# Shaping a minibinder around a tryptophan of a nucleotidyltransferase

A tryptophan, with its broad aromatic ring, was the most distinctive residue of the site. It lay on a helix near the C-terminus of the target, a nucleotidyltransferase from Actinomycetes, among leucines and arginines. The binder was a helical miniprotein of 73 residues. All structures and outcomes here were computed, with effects on binding judged from models of the complex and never measured.

Target sequence: MTFSPFSGADRLLTDSAGLFATLTGLGLPRGSYVICGSAALYVRGLRERIGDLDVLATGPAWRIAATLGAPRPAPSGYGLAIHHPAVPIEFVDRWTPGWCTDHLIESADVIDGLPFMRLACVLAWKEAARRPKDVPDIAAVHRLRRMWTGR

Starting binder: SLDPDQFSERQRELVRRFIAKQKRNGVKLSDFKNSDEAREALAEFVIGLSAADRKLLEPVVKNEDLARFLRLF

The predicted pose of the binder on its target:
């Protein structure tokens, strides 16, 4: 069988920590969560590795997450967070002030069977945050855009 | 110029997803004045895909007659 770089499943299958396999195993209902943060860049090939997953969850997905641990105030100071007891997966019920949770979930891109935050939203959040660690991520998104738009 | 039958089922599915997304945003394919406008819109869709799916759409993005090609769907 010929190896093909077009295989869409290789990013999710090669994750070393089993983060995506663990998340999938929870059976979170579609339409009630979205994967955010660096994982949304990783699945798009804009990051080589990730060490954790940030999951925005509501309704049924949030209720499943709550069986894993007690909600606590999020480190951001906005909303609640639940940490998975075994792997570095964090569930939050709010992503950032002024952004509608339901809209972020509804607008997700499904990639290899999982819902990821739209690239435009990931970029907008990182540009507003302007953390030093966001600089390479922002540059990677802009480089990709330049390559495809012919700037 | 190329036609849809020369592409794989996955490539055609991705093009149909692009077209459906434009329709949801209120954009008709006839609203593209030329293939360069269509290419700009398609490029924005493509950057949001996985690396593998972006590669699959590369020959579509580079189609000289892209606006005509899209109307064949």
């Amino acid at each position: 069988m010929t190896f093909s770089p077009f295989s869409g499943a290789d990013r999710l299958l090669t994750d070393s920590a089993g983060l995506f396999a663990t998340l999938t195993g929870l059976g979170l209902p579609r339409g009630s969560y979205v994967i955010c943060g660096s994982a949304a860049l990783y699945v798009r090939g804009l990051r080589e590795r990730i060490g954790d997953l940030d999951v925005l969850a509501t309704g049924p997905a949030w209720r499943i997450a709550a069986t894993l641990g007690a909600p606590r105030p999020a480190p951001s100071g906005y909303g609640l967070a639940i940490h998975h007891p075994a792997v570095p997966i964090e569930f939050v019920d709010r992503w950032t002030p002024g952004w509608c949770t339901d809209h972020l979930i509804e607008s997700a891109d499904v990639i290899d069977g999982l819902p990821f935050m739209r690239l435009a939203c990931v970029l907008a959040w990182k540009e507003a945050a302007r953390r030093p660690k966001d600089v390479p991520d922002i540059a990677a998104v802009h480089r990709l855009r330049r390559m495809w738009t012919g700037r | 110029s190329l036609d849809p039958d020369q592409f794989s089922e996955r490539q055609r599915e991705l093009v149909r997803r692009f077209i459906a997304k434009q329709k949801r945003n209120g954009v008709k394919l006839s609203d593209f004045k030329n293939s360069d406008e269509a290419r700009e819109a398609l490029a924005e869709f493509v950057i949001g895909l996985s690396a593998a799916d972006r590669k699959l759409l590369e020959p579509v993005v580079k189609n000289e007659d892209l606006a005509r090609f899209l109307r064949l769907f």

Initially, the binder's Ala43, Val46 and Ile47 in helix 2 and Arg54, Glu58 and Val61 in helix 3 surrounded that tryptophan, Trp148. The binder's Glu44 formed a salt bridge with target Arg145, while its Gly48 and Arg54 hydrogen-bonded to target Arg44. Each step mutated the best design so far, called the baseline, and was compared with it.

## The junction of helices 2 and 3

The first step put glutamate in place of the binder's Lys55, a helix 3 residue with no lasting target contact. The predicted effect was neutral, and the baseline stayed. Glu55 rested against target Thr2, a peripheral contact that apparently added little.

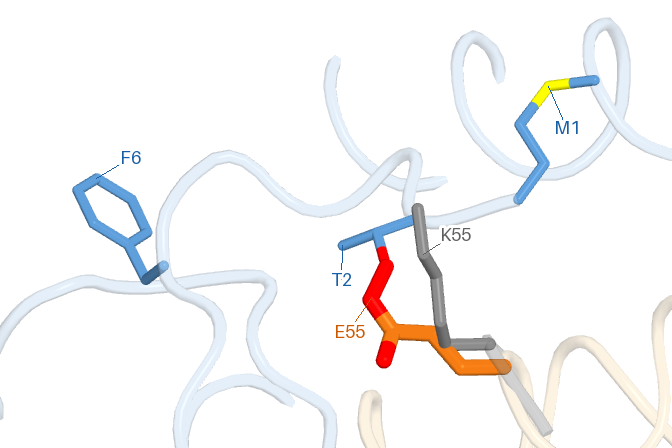
Glutamate in place of Lys55 near target Met1, Thr2 and Phe6, with the old side chain gray, the new one orange and target residues blue. In every panel, a dashed line is a polar contact in that particular model; only those that persist from model to model count as bonds in the text.

Step 2 combined lysine in place of Arg17, which grazed target Val110 from helix 1, with tyrosine in place of Gly48, whose backbone hydrogen-bonded to target Arg44. The variant came out far behind in the prediction and was dropped. No reliable pose emerged. An aromatic ring probably found no room where glycine had approached so closely, although this step alone could not separate the mutations.

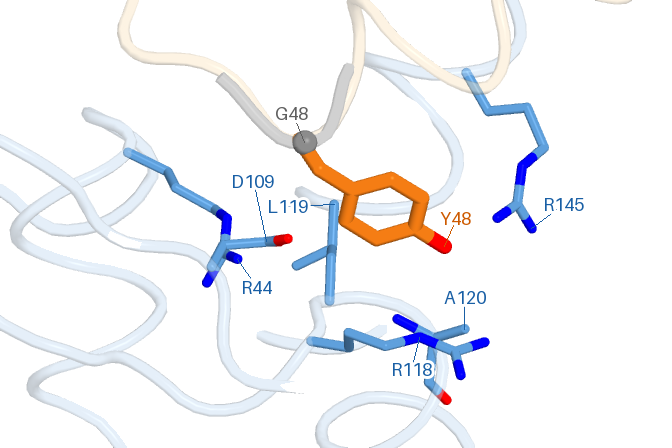
Tyrosine in place of Gly48, overlaid on the baseline pose near target Arg44, Asp109, Arg118 and Leu119.

In step 3, leucines went in place of Ala51 and Ala52 at the start of helix 3, where the alanines had brushed target Arg44 and Gly8, respectively. The modelled interaction got weaker, so both alanines were retained. Leu51 still only skimmed Arg44, and Leu52 skimmed target Ser4 and Ala9. The added bulk seemed to find no pocket to fill.

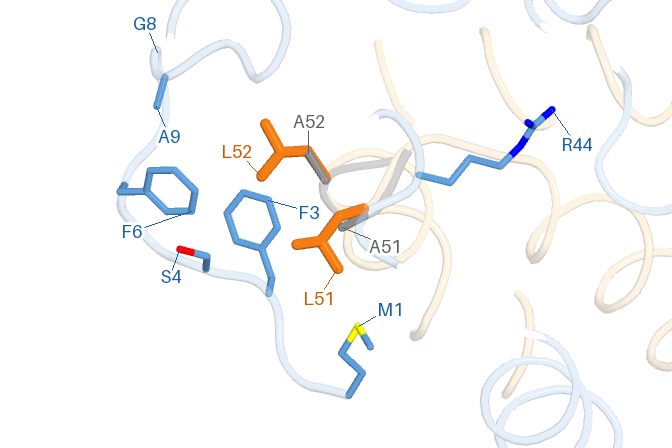
Leucines in place of Ala51 and Ala52, with target Ser4, Gly8, Ala9 and Arg44.

Step 4 placed aspartate alone in place of Gly48, the backbone partner of target Arg44. The modelled interface deteriorated, and glycine stayed. Yet Asp48 kept that hydrogen bond, formed salt bridges with target Arg44 and Arg118, and bonded to the backbone of target Leu119, while the binder's Ala51 gained contact with target Phe6. Asp48 also pressed against the target's like-charged Asp109. Repulsion and the cost of crowding a charge into a tight space may have outweighed the gains.

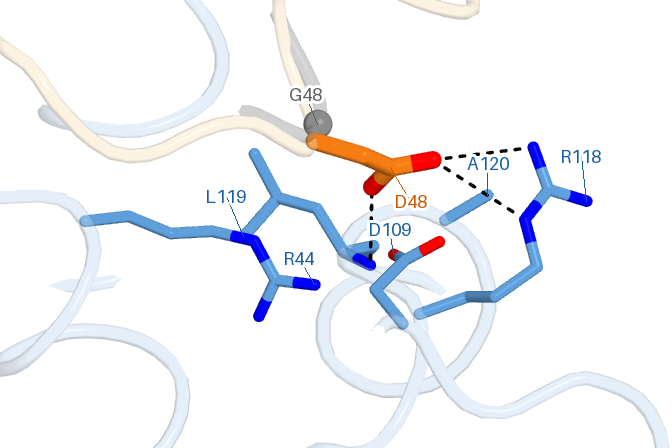
Aspartate in place of Gly48 among target Arg44, Asp109, Arg118 and Leu119.

Step 5 introduced aspartate in place of Leu49, leucine in place of Ala52 and proline in place of Leu56. Leu49, in the connecting loop, had lightly touched target Arg44, and Ala52 target Gly8; Leu56 had no regular partner. The predicted effect was strongly negative, and the set was discarded. The complex could not be modelled with confidence. Proline within helix 3, or a charge replacing the loop leucine, could have disturbed the binder's fold.

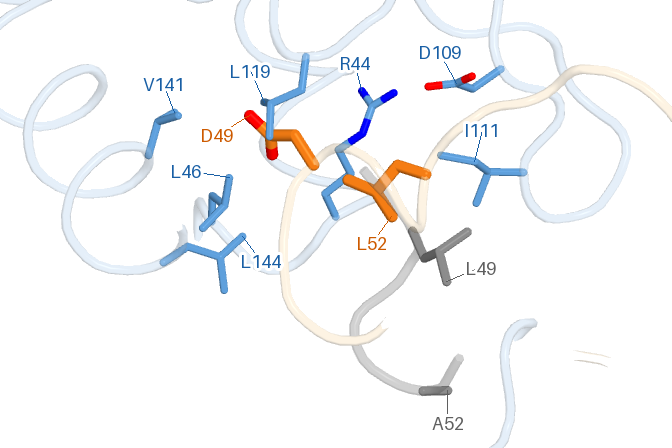
Aspartate in place of Leu49 and leucine in place of Ala52, overlaid on the baseline pose near target Arg44, Ile111 and Leu119.

Glutamate in place of Lys55 returned in step 6, alongside serine in place of Ala67 in helix 4. Neither original residue had consistently reached the target. The variant came out level in the prediction and was not adopted. Glu55 merely brushed target Ser7 and Ser67 made no stable contact, suggesting that both lay outside the working interface.

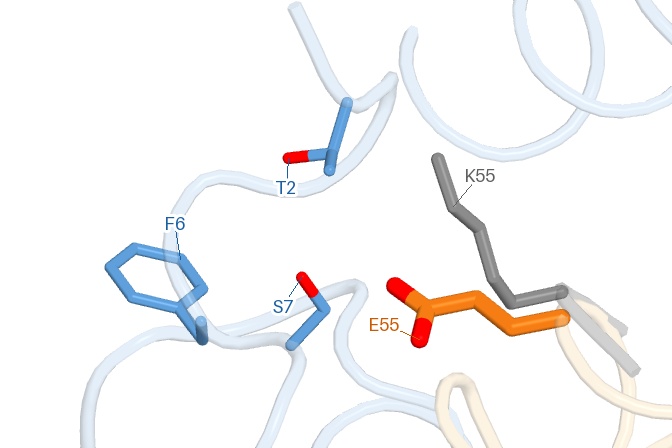
Glutamate in place of Lys55, with target Thr2, Phe6 and Ser7.

## Helix 2 and the neighboring positions

Step 7 put lysine in place of Ile47, which lay against target Leu144, Arg145 and Trp148. The modelled interface deteriorated sharply, and isoleucine remained. No credible pose was found. Lysine probably brought a positive charge into a largely nonpolar contact, beside an arginine, while giving up isoleucine's compact fit.

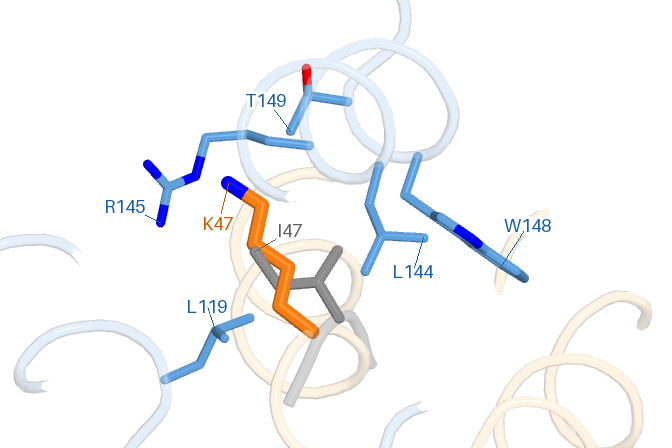
Lysine in place of Ile47, overlaid on the baseline pose near target Leu144, Arg145 and Trp148.

In step 8, lysine in place of Arg17, the helix 1 residue that grazed target Val110, stood alone. It was expected neither to help nor to hurt, and the baseline was kept. Lys17 had no persistent target contact. Its harmlessness here pointed to Tyr48 as the cause of the loss in step 2.

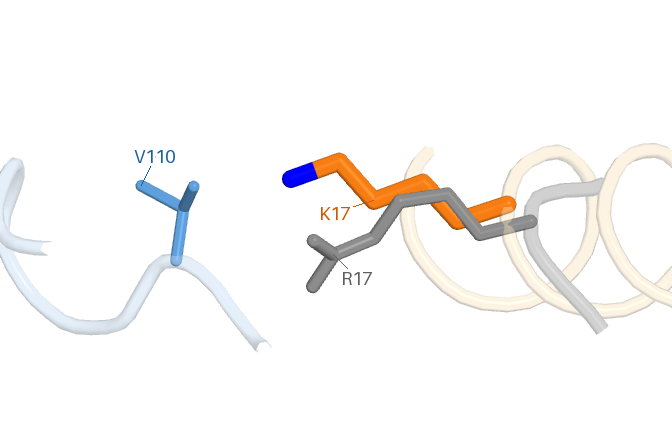
Lysine in place of Arg17, with target Val110.

Step 9 brought leucine in place of Ile47, glutamate in place of Ala52 and glutamine in place of Arg54. Ile47 had contacted target Leu144, Arg145 and Trp148, and Ala52 had grazed target Gly8. Arg54 had lain on Leu144 and Trp148 while bonding to the backbone of target Arg44. The variant came out behind in the prediction and was set aside.

Leu47 kept isoleucine's partners and gained a backbone hydrogen bond to Arg44, but Gly48 lost its own, and Glu52 made no steady contact. Gln54 still bonded to Arg44 and both touched and hydrogen-bonded to Trp148, yet no longer reached Leu144. These shifts may have loosened the fit, though no single mutation could be blamed.

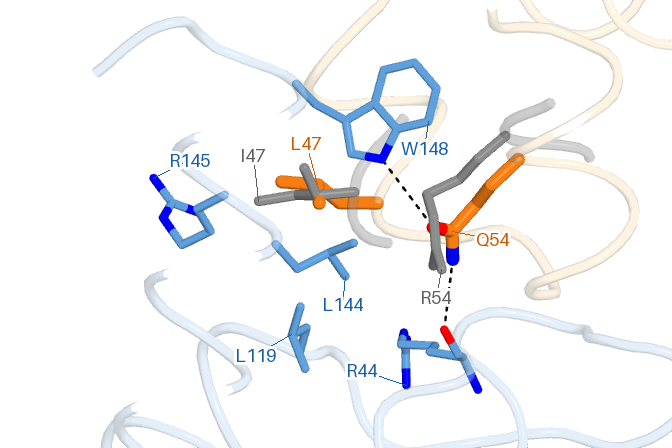
Leucine in place of Ile47 and glutamine in place of Arg54, with target Arg44, Leu144, Arg145 and Trp148.

Step 10 used glutamine in place of Val46, valine in place of Ile47 and isoleucine in place of Leu49. Val46 and Ile47 had both rested on target Trp148, with Ile47 also meeting Leu144 and Arg145, while Leu49 had skimmed target Arg44. The modelled interaction got much weaker, and none was carried forward. The pose became uncertain, plausibly because a polar residue and a shorter one together eroded the nonpolar surface facing the tryptophan.

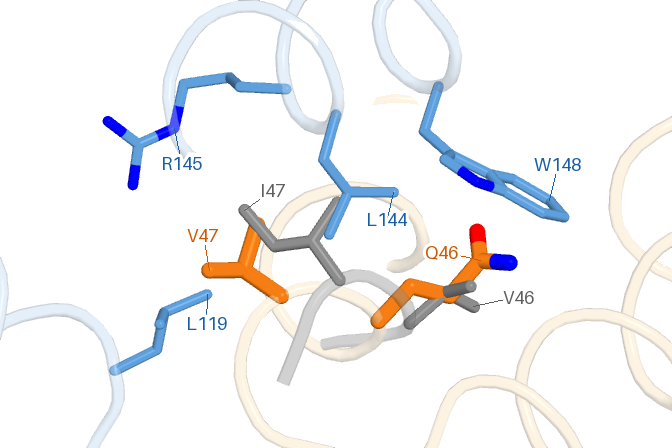
Glutamine in place of Val46 and valine in place of Ile47, overlaid on the baseline pose near target Leu144, Arg145 and Trp148.

## The target surface around Arg44

Step 11 put proline in place of the binder's Ala51, which had only brushed target Arg44. The predicted effect was positive, and this design became the baseline. Pro51 nestled against target Ser7, Arg44 and Gly45, and the binder's Glu44 gained packing against target Arg145. Proline is well tolerated in the first turn of a helix, where its ring may have stiffened the junction and fitted a shallow surface that leucine had not engaged.

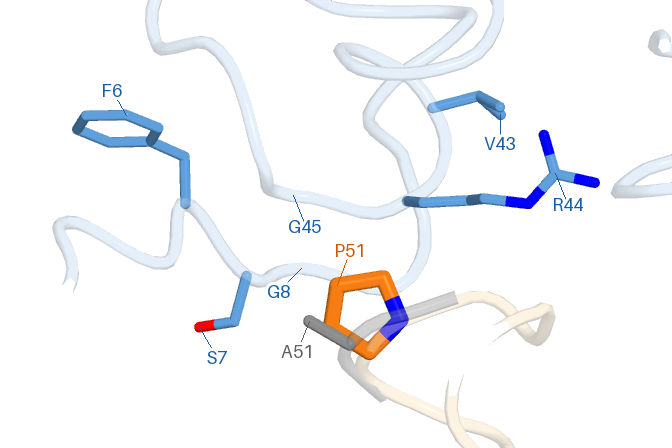
Proline in place of Ala51, with target Ser7, Arg44 and Gly45.

Step 12 combined glutamine in place of Arg17, leucine in place of Glu44 and phenylalanine in place of Arg54. Arg17 had grazed target Val110, and Glu44 had packed and paired with target Arg145. Arg54 had linked the backbone of target Arg44 with Leu144 and Trp148. The variant fell far behind in the prediction and was rejected. It had no dependable pose. Neither leucine nor phenylalanine could supply the former salt bridge or side-chain hydrogen bond, a likely but unseparated pair of losses.

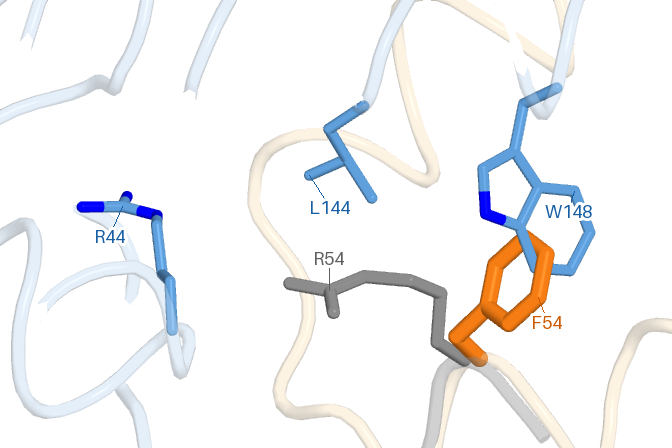
Phenylalanine in place of Arg54, overlaid on the baseline pose near target Arg44, Leu144 and Trp148.

## The charged rim

In step 13, aspartate went in place of Asn25, a helix 1 residue without a steady partner, and arginine in place of Glu58, which lay on target Trp148. The modelled interaction was essentially unchanged, so the baseline stood. Asp25 just reached target Arg118, and a salt bridge between the binder's Glu40 and target Arg151 disappeared. Arg58 still lay on Trp148, suggesting that the side chain's aliphatic stem mattered more than its charge.

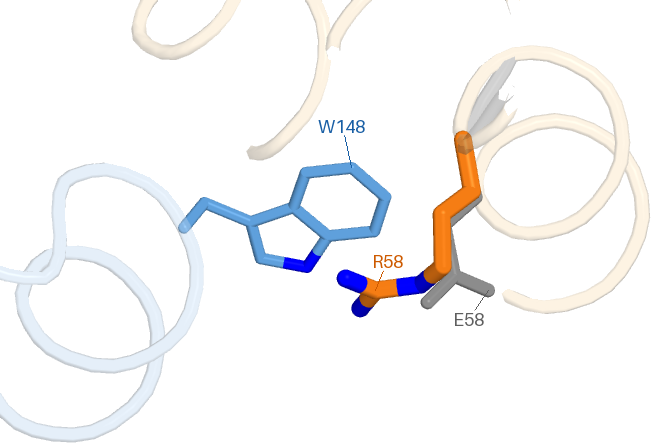
Arginine in place of Glu58, with target Trp148.

Step 14 paired aspartate in place of the uninvolved Asn25 with arginine in place of Lys21, which had lightly touched target Asp109 and Arg118 from helix 1. The modelled interface improved, and both mutations entered the baseline. Arg21 formed a salt bridge with Asp109 and packed against Arg118 despite their like charges, while Asp25 formed a salt bridge with Arg118. The two appeared to complement the target's acid and base together. Asp25 had not helped in its earlier combination, and Arg21 was never tested alone.

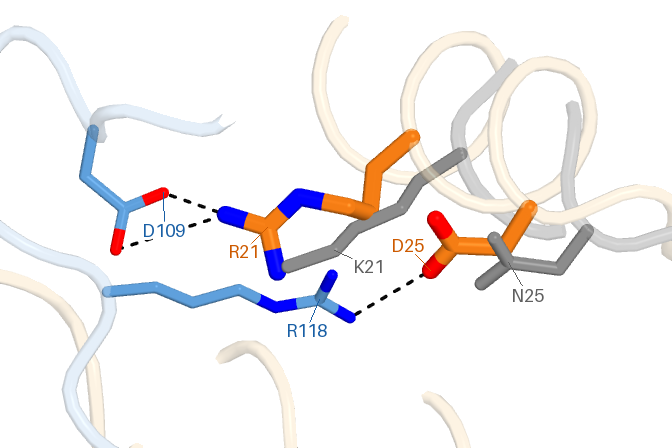
Arginine in place of Lys21 and aspartate in place of Asn25, with target Asp109 and Arg118.

Step 15 set lysine in place of Glu40, the helix 2 partner of target Arg151, and arginine in place of Glu58, which rested on target Trp148. The predicted effect was negligible, and neither was kept. Lys40 lost the salt bridge and Arg58 preserved the tryptophan contact. That bridge thus seemed dispensable, perhaps because it was exposed to solvent.

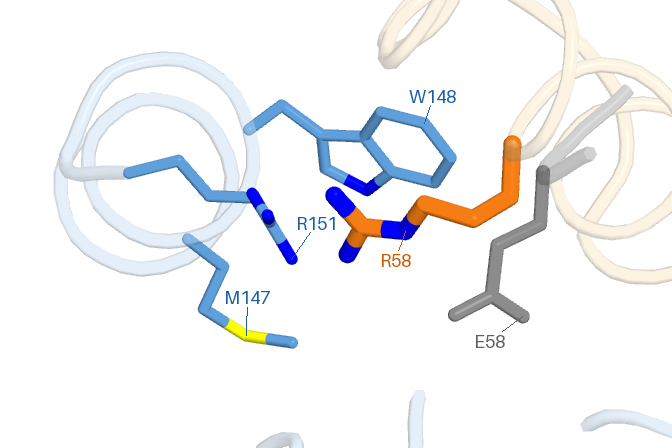
Arginine in place of Glu58, with target Met147, Trp148 and Arg151.

Step 16 introduced methionine in place of Gln22 in helix 1, with methionine in place of Leu57 and aspartate in place of Lys62 in helix 3. None of the old residues had made lasting target contact. The variant came out ahead in the prediction, and all three mutations joined the baseline.

Asp62 formed a salt bridge with target Arg151, against which the binder's Arg39 and Val61 now packed, with Arg39 also bonding to its backbone. The Glu40 bridge, the packing of Glu44 on target Arg145 and a hydrogen bond from Arg17 to the backbone of target Val110 were lost. Better enclosure of Arg151 was a plausible reason for the gain. The methionines stayed clear of the target, but an indirect contribution could not be excluded.

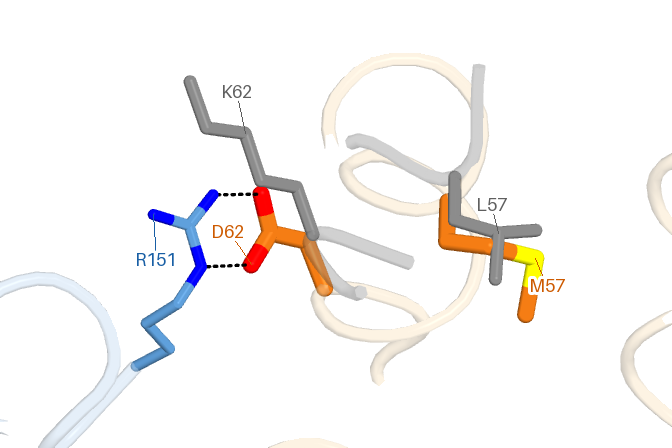
Aspartate in place of Lys62 and methionine in place of Leu57, with target Arg151.

## Helix 3 and its surroundings

Step 17 put isoleucine in place of Glu58, which packed against target Trp148. The modelled interaction got far weaker, and glutamate was retained. No trustworthy pose remained to explain why. Since arginine had been tolerated, the position may have needed a flexible stem and a polar tip, both absent from the β-branched isoleucine.

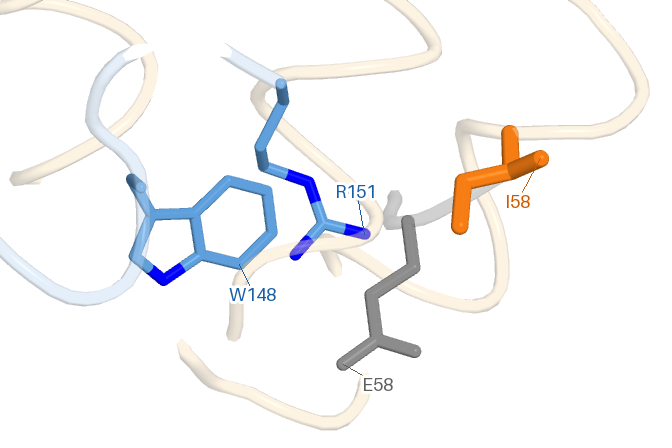
Isoleucine in place of Glu58, overlaid on the baseline pose near target Trp148 and Arg151.

Step 18 placed tryptophan in place of Asp25, valine in place of Ser50 and aspartate in place of Pro51. Asp25 had paired with target Arg118, the loop residue Ser50 had skimmed target Val43 and Ile111, and Pro51 had lain against target Ser7 and Arg44. The set was expected to hurt greatly and was discarded. The binder no longer docked convincingly. Losing the salt bridge, the proline's fit or a serine able to cap helix 3 could each have contributed.

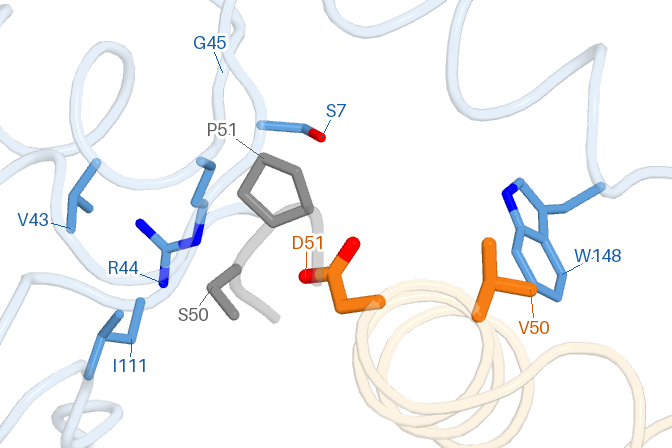
Valine in place of Ser50 and aspartate in place of Pro51, overlaid on the baseline pose near target Ser7, Val43, Arg44 and Ile111.

## What this target wants from a binder

The best design was that of step 16, carrying Arg21, Met22, Asp25, Pro51, Met57 and Asp62. It came out far ahead of the start in the prediction, with a confidently modelled interface.

Final binder: SLDPDQFSERQRELVRRFIARMKRDGVKLSDFKNSDEAREALAEFVIGLSPADRKLMEPVVDNEDLARFLRLF

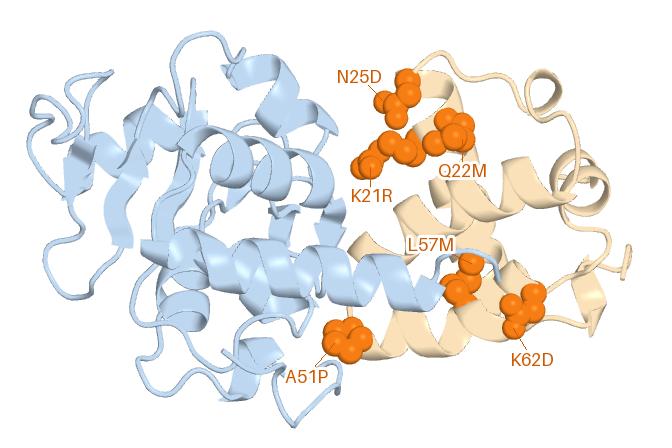
The whole final complex, with the target pale blue, the binder pale orange and side chains differing from the start as orange spheres.

The predictions favored nonpolar binder residues at 43, 46, 47 and 61 around target Trp148, notably Ile47, which also reached Leu119, Leu144 and Arg145. Long side chains with polar tips completed that surface: arginine at 54, bonding to the backbone of target Arg44, and glutamate or arginine at 58. Beside target Arg44, the models preferred glycine at 48 and proline at 51. At the rim they favored matched charges, with the binder's Arg21 and Asp25 facing Asp109 and Arg118, its Glu44 facing Arg145, and its Asp62 facing Arg151 with support from Arg39.

The predictions argued against bulk or negative charge at binder position 48, lysine at 47 and isoleucine at 58. Less certainly, because the mutations came in groups, they also disfavored leucines at 51 and 52, proline within helix 3, and nonpolar replacements for Glu44 and Arg54.